Side-chain lessons from a minibinder against lipoprotein signal peptidase

The surface this binder covers is a largely hydrophobic face of bacterial lipoprotein signal peptidase, built from membrane helices and edged by loops and a few charged residues. The binder has 65 residues and lays its first, second and fourth helices against that face.

Target sequence: MGSRFRPYLTFWVVALVALAADLWTKWLVGRHLPFNTYFPEADGSGPLQLLPRLWIVHVGNKGAAWGLGSDHDVRPFLVLLALGVLFFVWRWRRPLLRELRGGQLAFGLFVGGTLGNVRDRVFGDHVVDFIDVHLPYYRFPAFNIADAGICVGVGLYLWLSYRQDAARRAALASHAGEDVPPGA

Starting binder: MDKEEKKIFLKFLLLVQRQEKFFFILSGDGDDDSEAYEIFSKFFDAAASGDDEKVLYYYLKFVFL

Predicted structure:
Amino acid sequence: MGSRFRPYLTFWVVALVALAADLWTKWLVGRHLPFNTYFPEADGSGPLQLLPRLWIVHVGNKGAAWGLGSDHDVRPFLVLLALGVLFFVWRWRRPLLRELRGGQLAFGLFVGGTLGNVRDRVFGDHVVDFIDVHLPYYRFPAFNIADAGICVGVGLYLWLSYRQDAARRAALASHAGEDVPPGA
Amino acid sequence: MDKEEKKIFLKFLLLVQRQEKFFFILSGDGDDDSEAYEIFSKFFDAAASGDDEKVLYYYLKFVFL
């Protein structure tokens, strides 16, 4: 018996893998690095260097909850916003996931990542960030697998949506020329 | 999905990303982040006008800000 979820298998698999990777990497970081491990110490302790420009840290955004000028914890609002977007993705699943080539990959990454950050906001004190990229003259803000999944997922959707619209415009231009009688 | 629904959806897609930092900028305390605010504003303007190429362009600028 088919279910309403079987045509979306790629979406569910990608979302589960992205979520699992996010949760697993956050667990590993929490196991091996104390919270607020961001700057190297003189004794060689601190962040783990994987590559010359890639470090593993253990930080979170506690400042946003404490540092807002209104003294409001915005985490409940951010969770509701994320749940609203997830509902929208499912409500419009046919055009986003079935009628857009690559949509299941894009939104699988997006949903999996979004759920990873929702999990941290609901059950944790902060969103765990651990990927620390050192660019020339700039230290990129630390992020996690969830952030990467969301970012890549949205970017891929925007590109796929742009390509689909370009293809539709090209098809309409061909039909417009086809509807004009030849030699008229 | 119609044009107006797509415009609203694009706005929410951007707001989900790292929204703690972004929401802080919108609260008005980060006037040194005027470039970030300008890119975000242009992203929403492109979304409202239905210009998919500009939406993608300003999204990429936002990501690599």

All structures and effects here come from computation, and none from experiment. Each mutant is compared with the baseline, the best design so far.

Introduced into the binder, Y59Q gives a predicted affinity that is compromised. Binder Tyr59, in helix 4, hydrogen-bonds to the backbone of target Cys151 and rests on Val154, Gly155 and Leu158. With glutamine, no reliable complex emerges. Glutamine can also hydrogen-bond, but probably lacks the reach and flat surface to do both jobs.

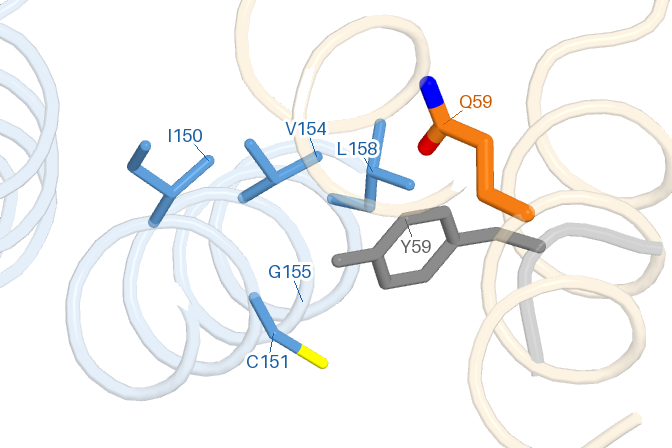
Y59Q overlaid on the earlier pose near target Cys151, Val154 and Leu158, with the old side chain gray, the new one orange and target residues blue. Dashes in these pictures mark polar contacts in a single prediction; the text follows the consensus of the predictions, so the two can differ.

If F24I and L56E are introduced, the predicted verdict for binding is impairment. Binder Phe24 has no steady target contact, whereas Leu56 lies against target Leu158 and Trp159. The mutant's placement is uncertain. A carboxylate on that greasy patch is the likelier problem, though the mutations are not separated.

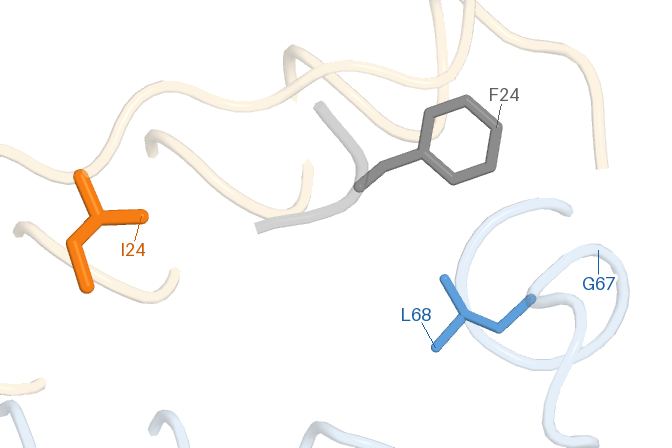
F24I overlaid on the earlier pose, beside target Gly67 and Leu68.

Carrying V16Q, S27A and D52N, the binder forms a modelled interaction that is stronger than the baseline's. In helix 1, Gln16 keeps valine's contacts with target Val85 and Phe110 and reaches Ala82 and Ile150 too. In helix 4, Asn52 stays against target Tyr162 without the negative charge that aspartate held near Asp165. Position 27 makes no steady contact either way. Wider packing and reduced repulsion may both help, and this mutant becomes the baseline.

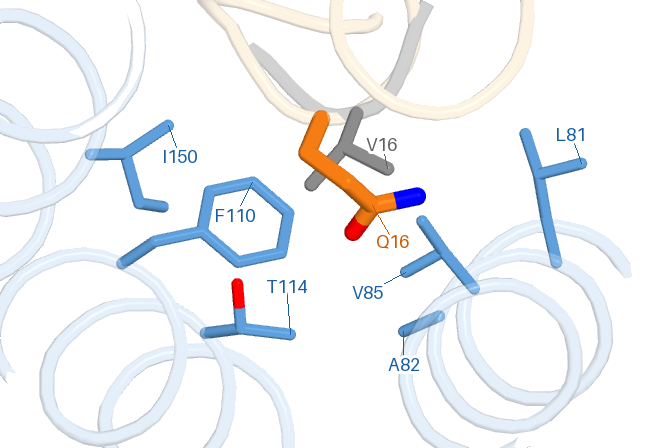
V16Q among target Ala82, Val85, Phe110 and Ile150.

Against the target, the Q17V and F23L form is predicted to perform better than the baseline. Binder position 17 trades a contact with target Ile150 for one with Val154, while position 23 moves from Leu68 to Phe77 and Leu78. Binder Phe43 and Phe64 also pick up target Leu158 and Phe140, respectively. Compact aliphatic side chains seem to suit these nonpolar spots, and both mutations are carried forward.

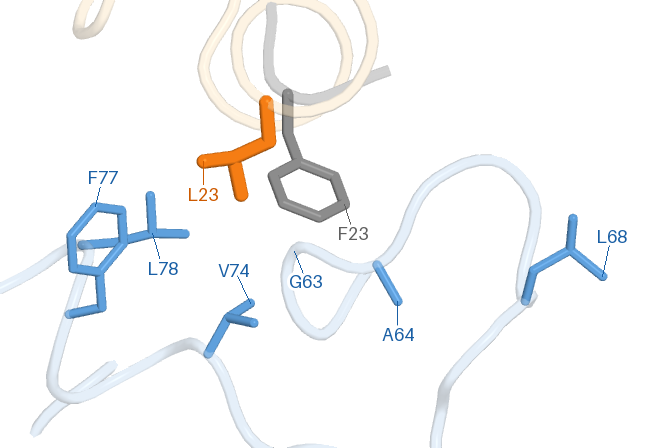
F23L with target Leu68, Phe77 and Leu78.

The computed interaction made by the M1S and K21R mutant loses a great deal of strength against the baseline. Binder Met1 covers target Phe88, Trp92 and Leu96, while serine holds none of them, and Arg21 only grazes Tyr138. Binder Leu13 also loses target Tyr157, and Phe43 loses Leu158. Uncovering the hydrophobic cluster plausibly contributes, although Arg21 cannot be cleared.

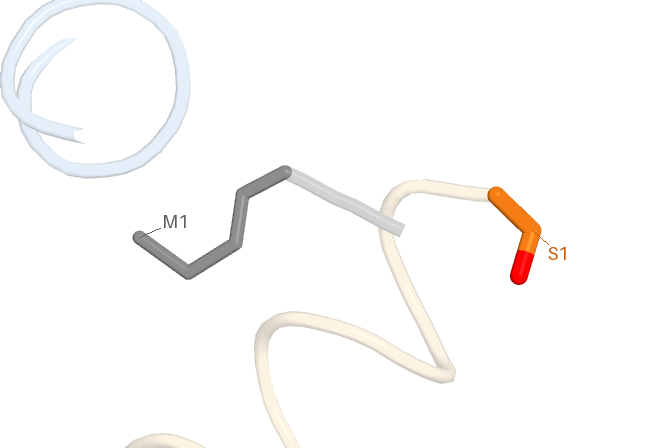
M1S, with the old binder overlaid on the new pose and no target residue near enough to draw.

With L23Y and Y59L, the binder is expected to bind much less readily, and no dependable pose is found. Binder Leu23 had been resting on target Phe77 and Leu78, where tyrosine adds bulk and a hydroxyl. Leucine at 59 stays hydrophobic but has no side-chain donor for the backbone of target Cys151. Either could account for the loss.

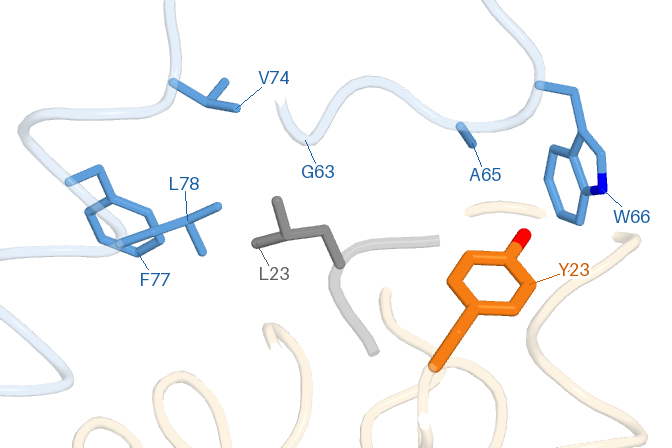
L23Y overlaid on the earlier pose, near target Trp66, Phe77 and Leu78.

Introducing L56Y lowers the predicted affinity. Binder Leu56 now touches target Leu158, Trp159 and Tyr162. Tyrosine keeps Trp159 and adds Gly155 but gives up the other two, and binder Phe43 also leaves Leu158. Together with the earlier glutamate, this suggests a site that prefers a medium-sized nonpolar side chain.

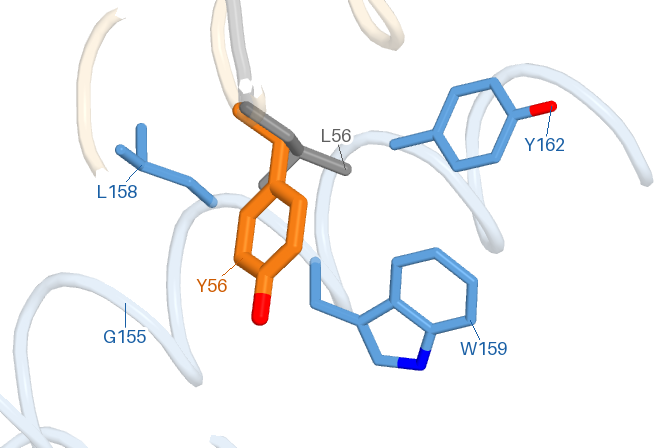
L56Y with target Gly155, Leu158, Trp159 and Tyr162.

If E5K and F9Y are introduced, the computed verdict is severe impairment, with no trustworthy binding mode. In helix 1, binder Glu5 leans on target Trp92, and Phe9 sits among Phe88, Val89, Leu96, Phe107 and Tyr157. Burying a hydroxyl in that pocket may be costly, though the charge reversal at 5 could also matter.

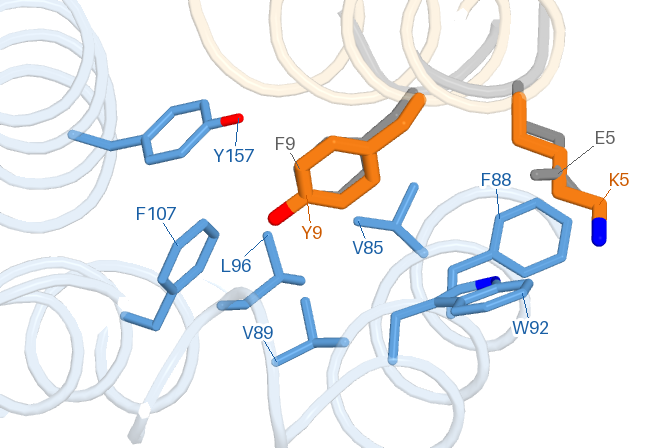
F9Y and E5K near target Phe88, Trp92, Phe107 and Tyr157.

Carrying F9V, F12L and N52D, the binder forms a predicted interaction far weaker than the baseline's, and its position is unresolved. Valine probably underfills the Phe9 pocket, leucine removes the ring lying on target Val85, and aspartate returns a negative charge to the neighborhood of target Asp165. Their separate shares are unknown.

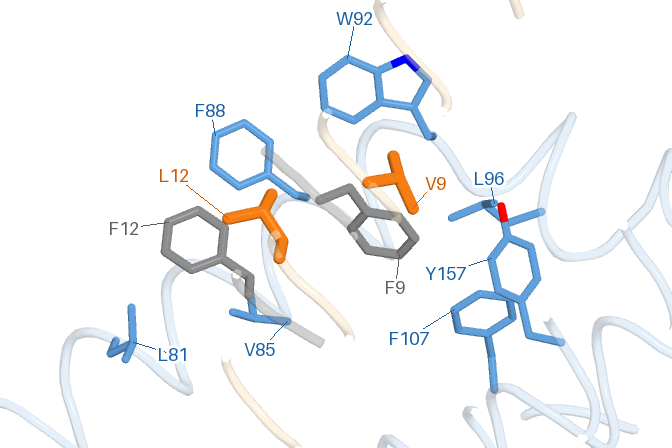
F9V and F12L near target Val85, Phe88 and Phe107.

The E5P, L15R and Y59H form performs far worse than the baseline in the prediction, which yields no convincing complex. Proline may disturb helix 1 near target Trp92, and arginine puts a charge where binder Leu15 meets target Leu81. Histidine is aromatic but shorter than tyrosine, so it may miss the backbone of target Cys151.

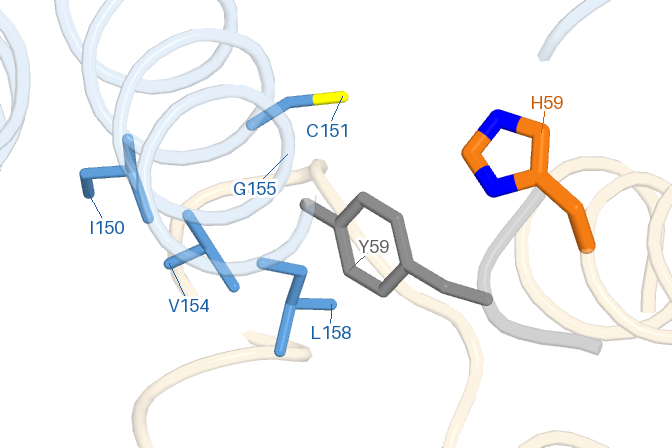
Y59H overlaid on the earlier pose, near target Cys151, Val154, Gly155 and Leu158.

The modelled interaction made by the E5Q mutant keeps about the strength of the baseline. Binder Gln5 lies on target Trp92 just as glutamate does, although Met1 slips off target Leu96. The negative charge therefore appears dispensable. The mutation is not retained.

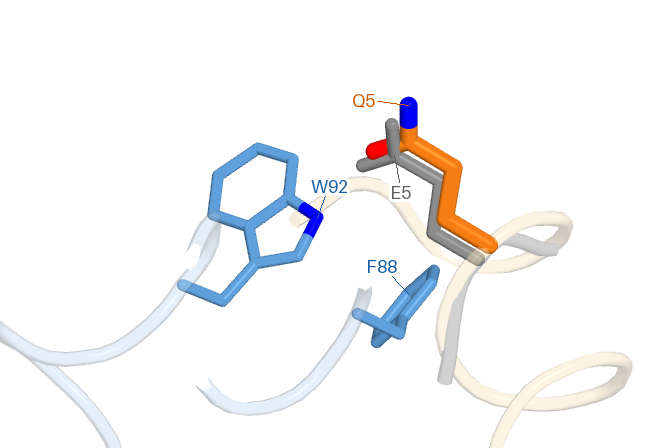
E5Q beside target Phe88 and Trp92.

With L13W and E20L, the binder is predicted to bind far less readily and cannot be placed with confidence. Binder Leu13 fits among target Phe110, Val154 and Tyr157, where tryptophan may be too large. Binder Glu20 only brushes target Asn61, Gly63 and Arg121, but leucine could be a poor match for such polar surroundings.

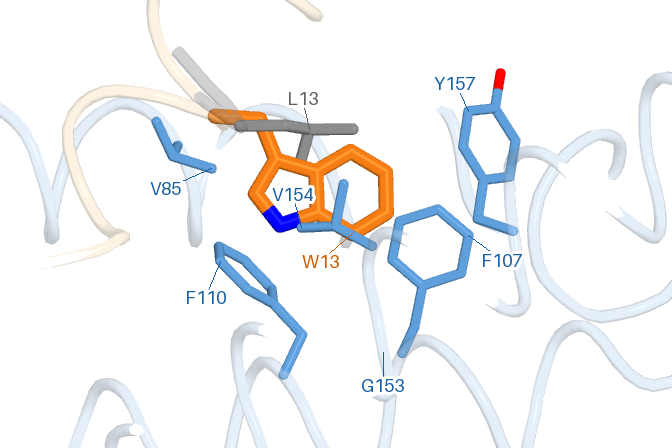
L13W among target Phe110, Val154 and Tyr157.

Introduced together, K6S, D33I and F64M give a predicted affinity that is roughly conserved. Serine gives up binder Lys6's glancing contacts with target Tyr157 and Ser161, and position 33 has no steady contact with either side chain. Met64 keeps the packing on target Phe140 and adds a backbone hydrogen bond to Tyr138. These positions look tolerant, unless their effects cancel, and the baseline stands.

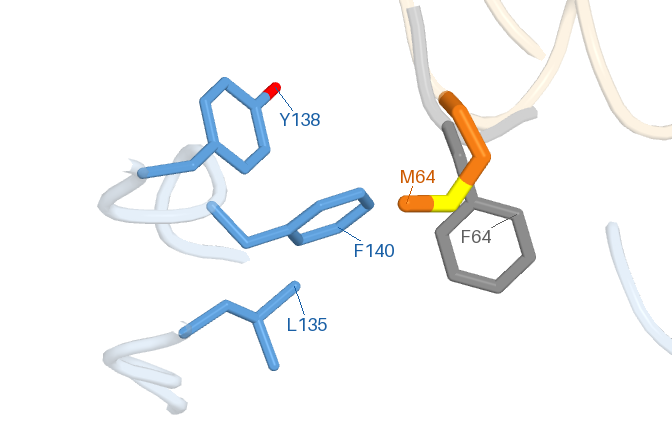
F64M with target Leu135, Tyr138 and Phe140.

If Q19P is introduced, the predicted verdict is a large improvement. Binder Gln19, at the start of helix 2, touches target Leu78 and hydrogen-bonds to Arg121, and proline keeps only the Leu78 contact. Binder Ala27 gains target Leu68, while Met1 loses Leu96 and Glu5 loses Trp92. These contacts do not explain the gain. Proline often suits the first turn of a helix, so it may steady the backbone. This mutant becomes the baseline.

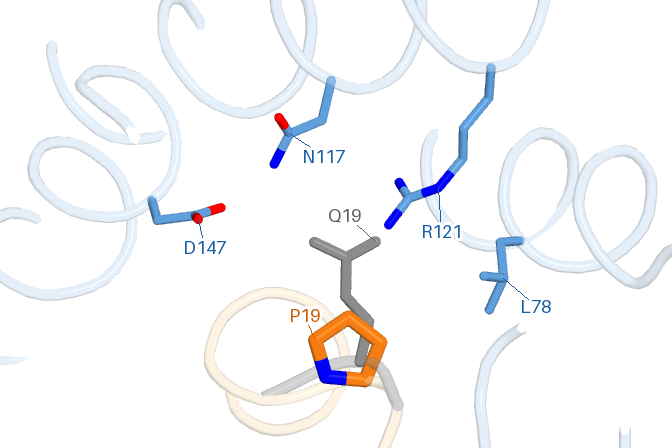
Q19P with target Leu78, Asn117, Arg121 and Asp147.

Carrying F9M, F24S and Y59R, the binder forms a computed interaction much weaker than the baseline's, with no settled pose. Methionine takes the ring out of the Phe9 pocket, which now includes target Val85. Serine replaces a phenylalanine that just skims target Trp66, and arginine brings charge to the nonpolar patch around target Val154. Any of these may contribute.

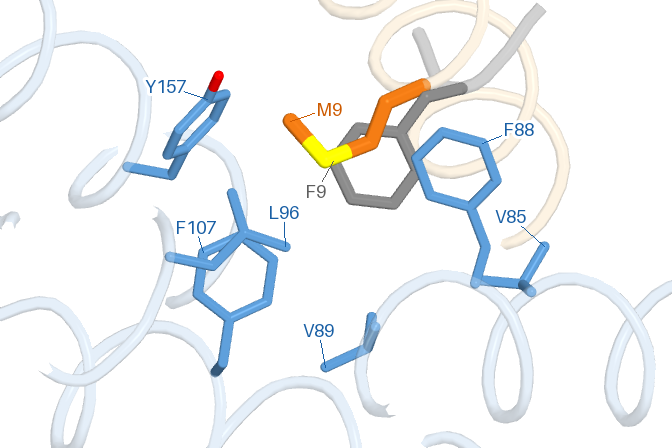
F9M among target Val85, Phe88, Phe107 and Tyr157.

The D31E form is predicted to perform on a par with the baseline. Neither acid, in binder helix 3, holds a target contact, so an extra methylene would be expected to matter little. Binder Met1 regains target Leu96 and Glu5 regains Trp92 without evident benefit, and the mutation is dropped.

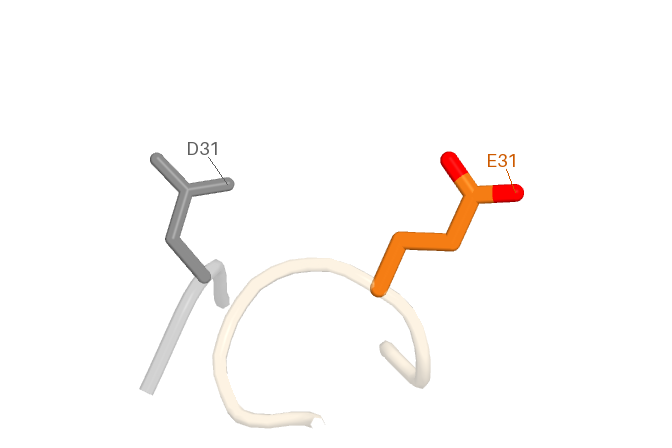
D31E, with the old binder overlaid on the new pose and no target residue within drawing range.

The best design overall is the Q19P mutant, which also carries V16Q, Q17V, F23L, S27A and D52N. Its interface is modelled with confidence, and its predicted binding is far better than that of the starting design.

Final binder: MDKEEKKIFLKFLLLQVRPEKFLFILAGDGDDDSEAYEIFSKFFDAAASGDNEKVLYYYLKFVFL

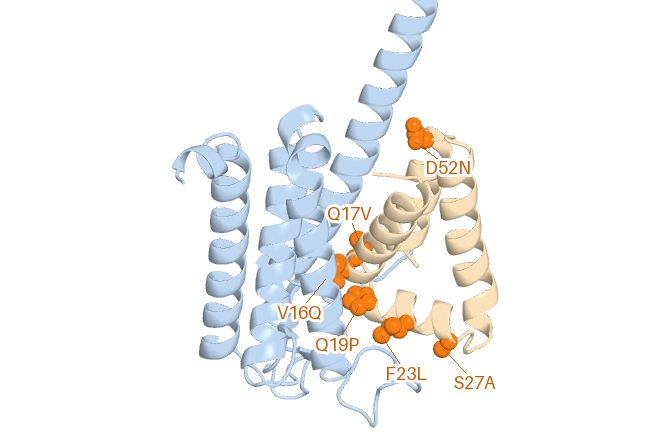
The whole final complex, with the target pale blue, the binder pale orange and side chains that differ from the start as orange spheres.

The predictions favor a binder that covers this target with closely fitted hydrophobic side chains. In binder helix 1, that means Phe9 in the pocket around target Phe88 and Phe107, flanked by Phe12, Leu13 and Leu15, although these were changed only in combinations. In helix 4, single mutations support Leu56 on target Leu158 and Trp159, and Tyr59, which pairs ring packing with a hydrogen bond to the Cys151 backbone.

Around this core, the predictions favor proline at binder position 19 and, with credit shared, Gln16, Val17, Leu23 and a neutral Asn52, which finally hydrogen-bonds to target Asp165. Glutamine at 5 and glutamate at 31 appear neutral. The changes they disfavor are charges on the hydrophobic face, an acid beside target Asp165, extra bulk at binder positions 13 and 56, loss of the Met1 side chain, and every tested replacement of Phe9 or Tyr59.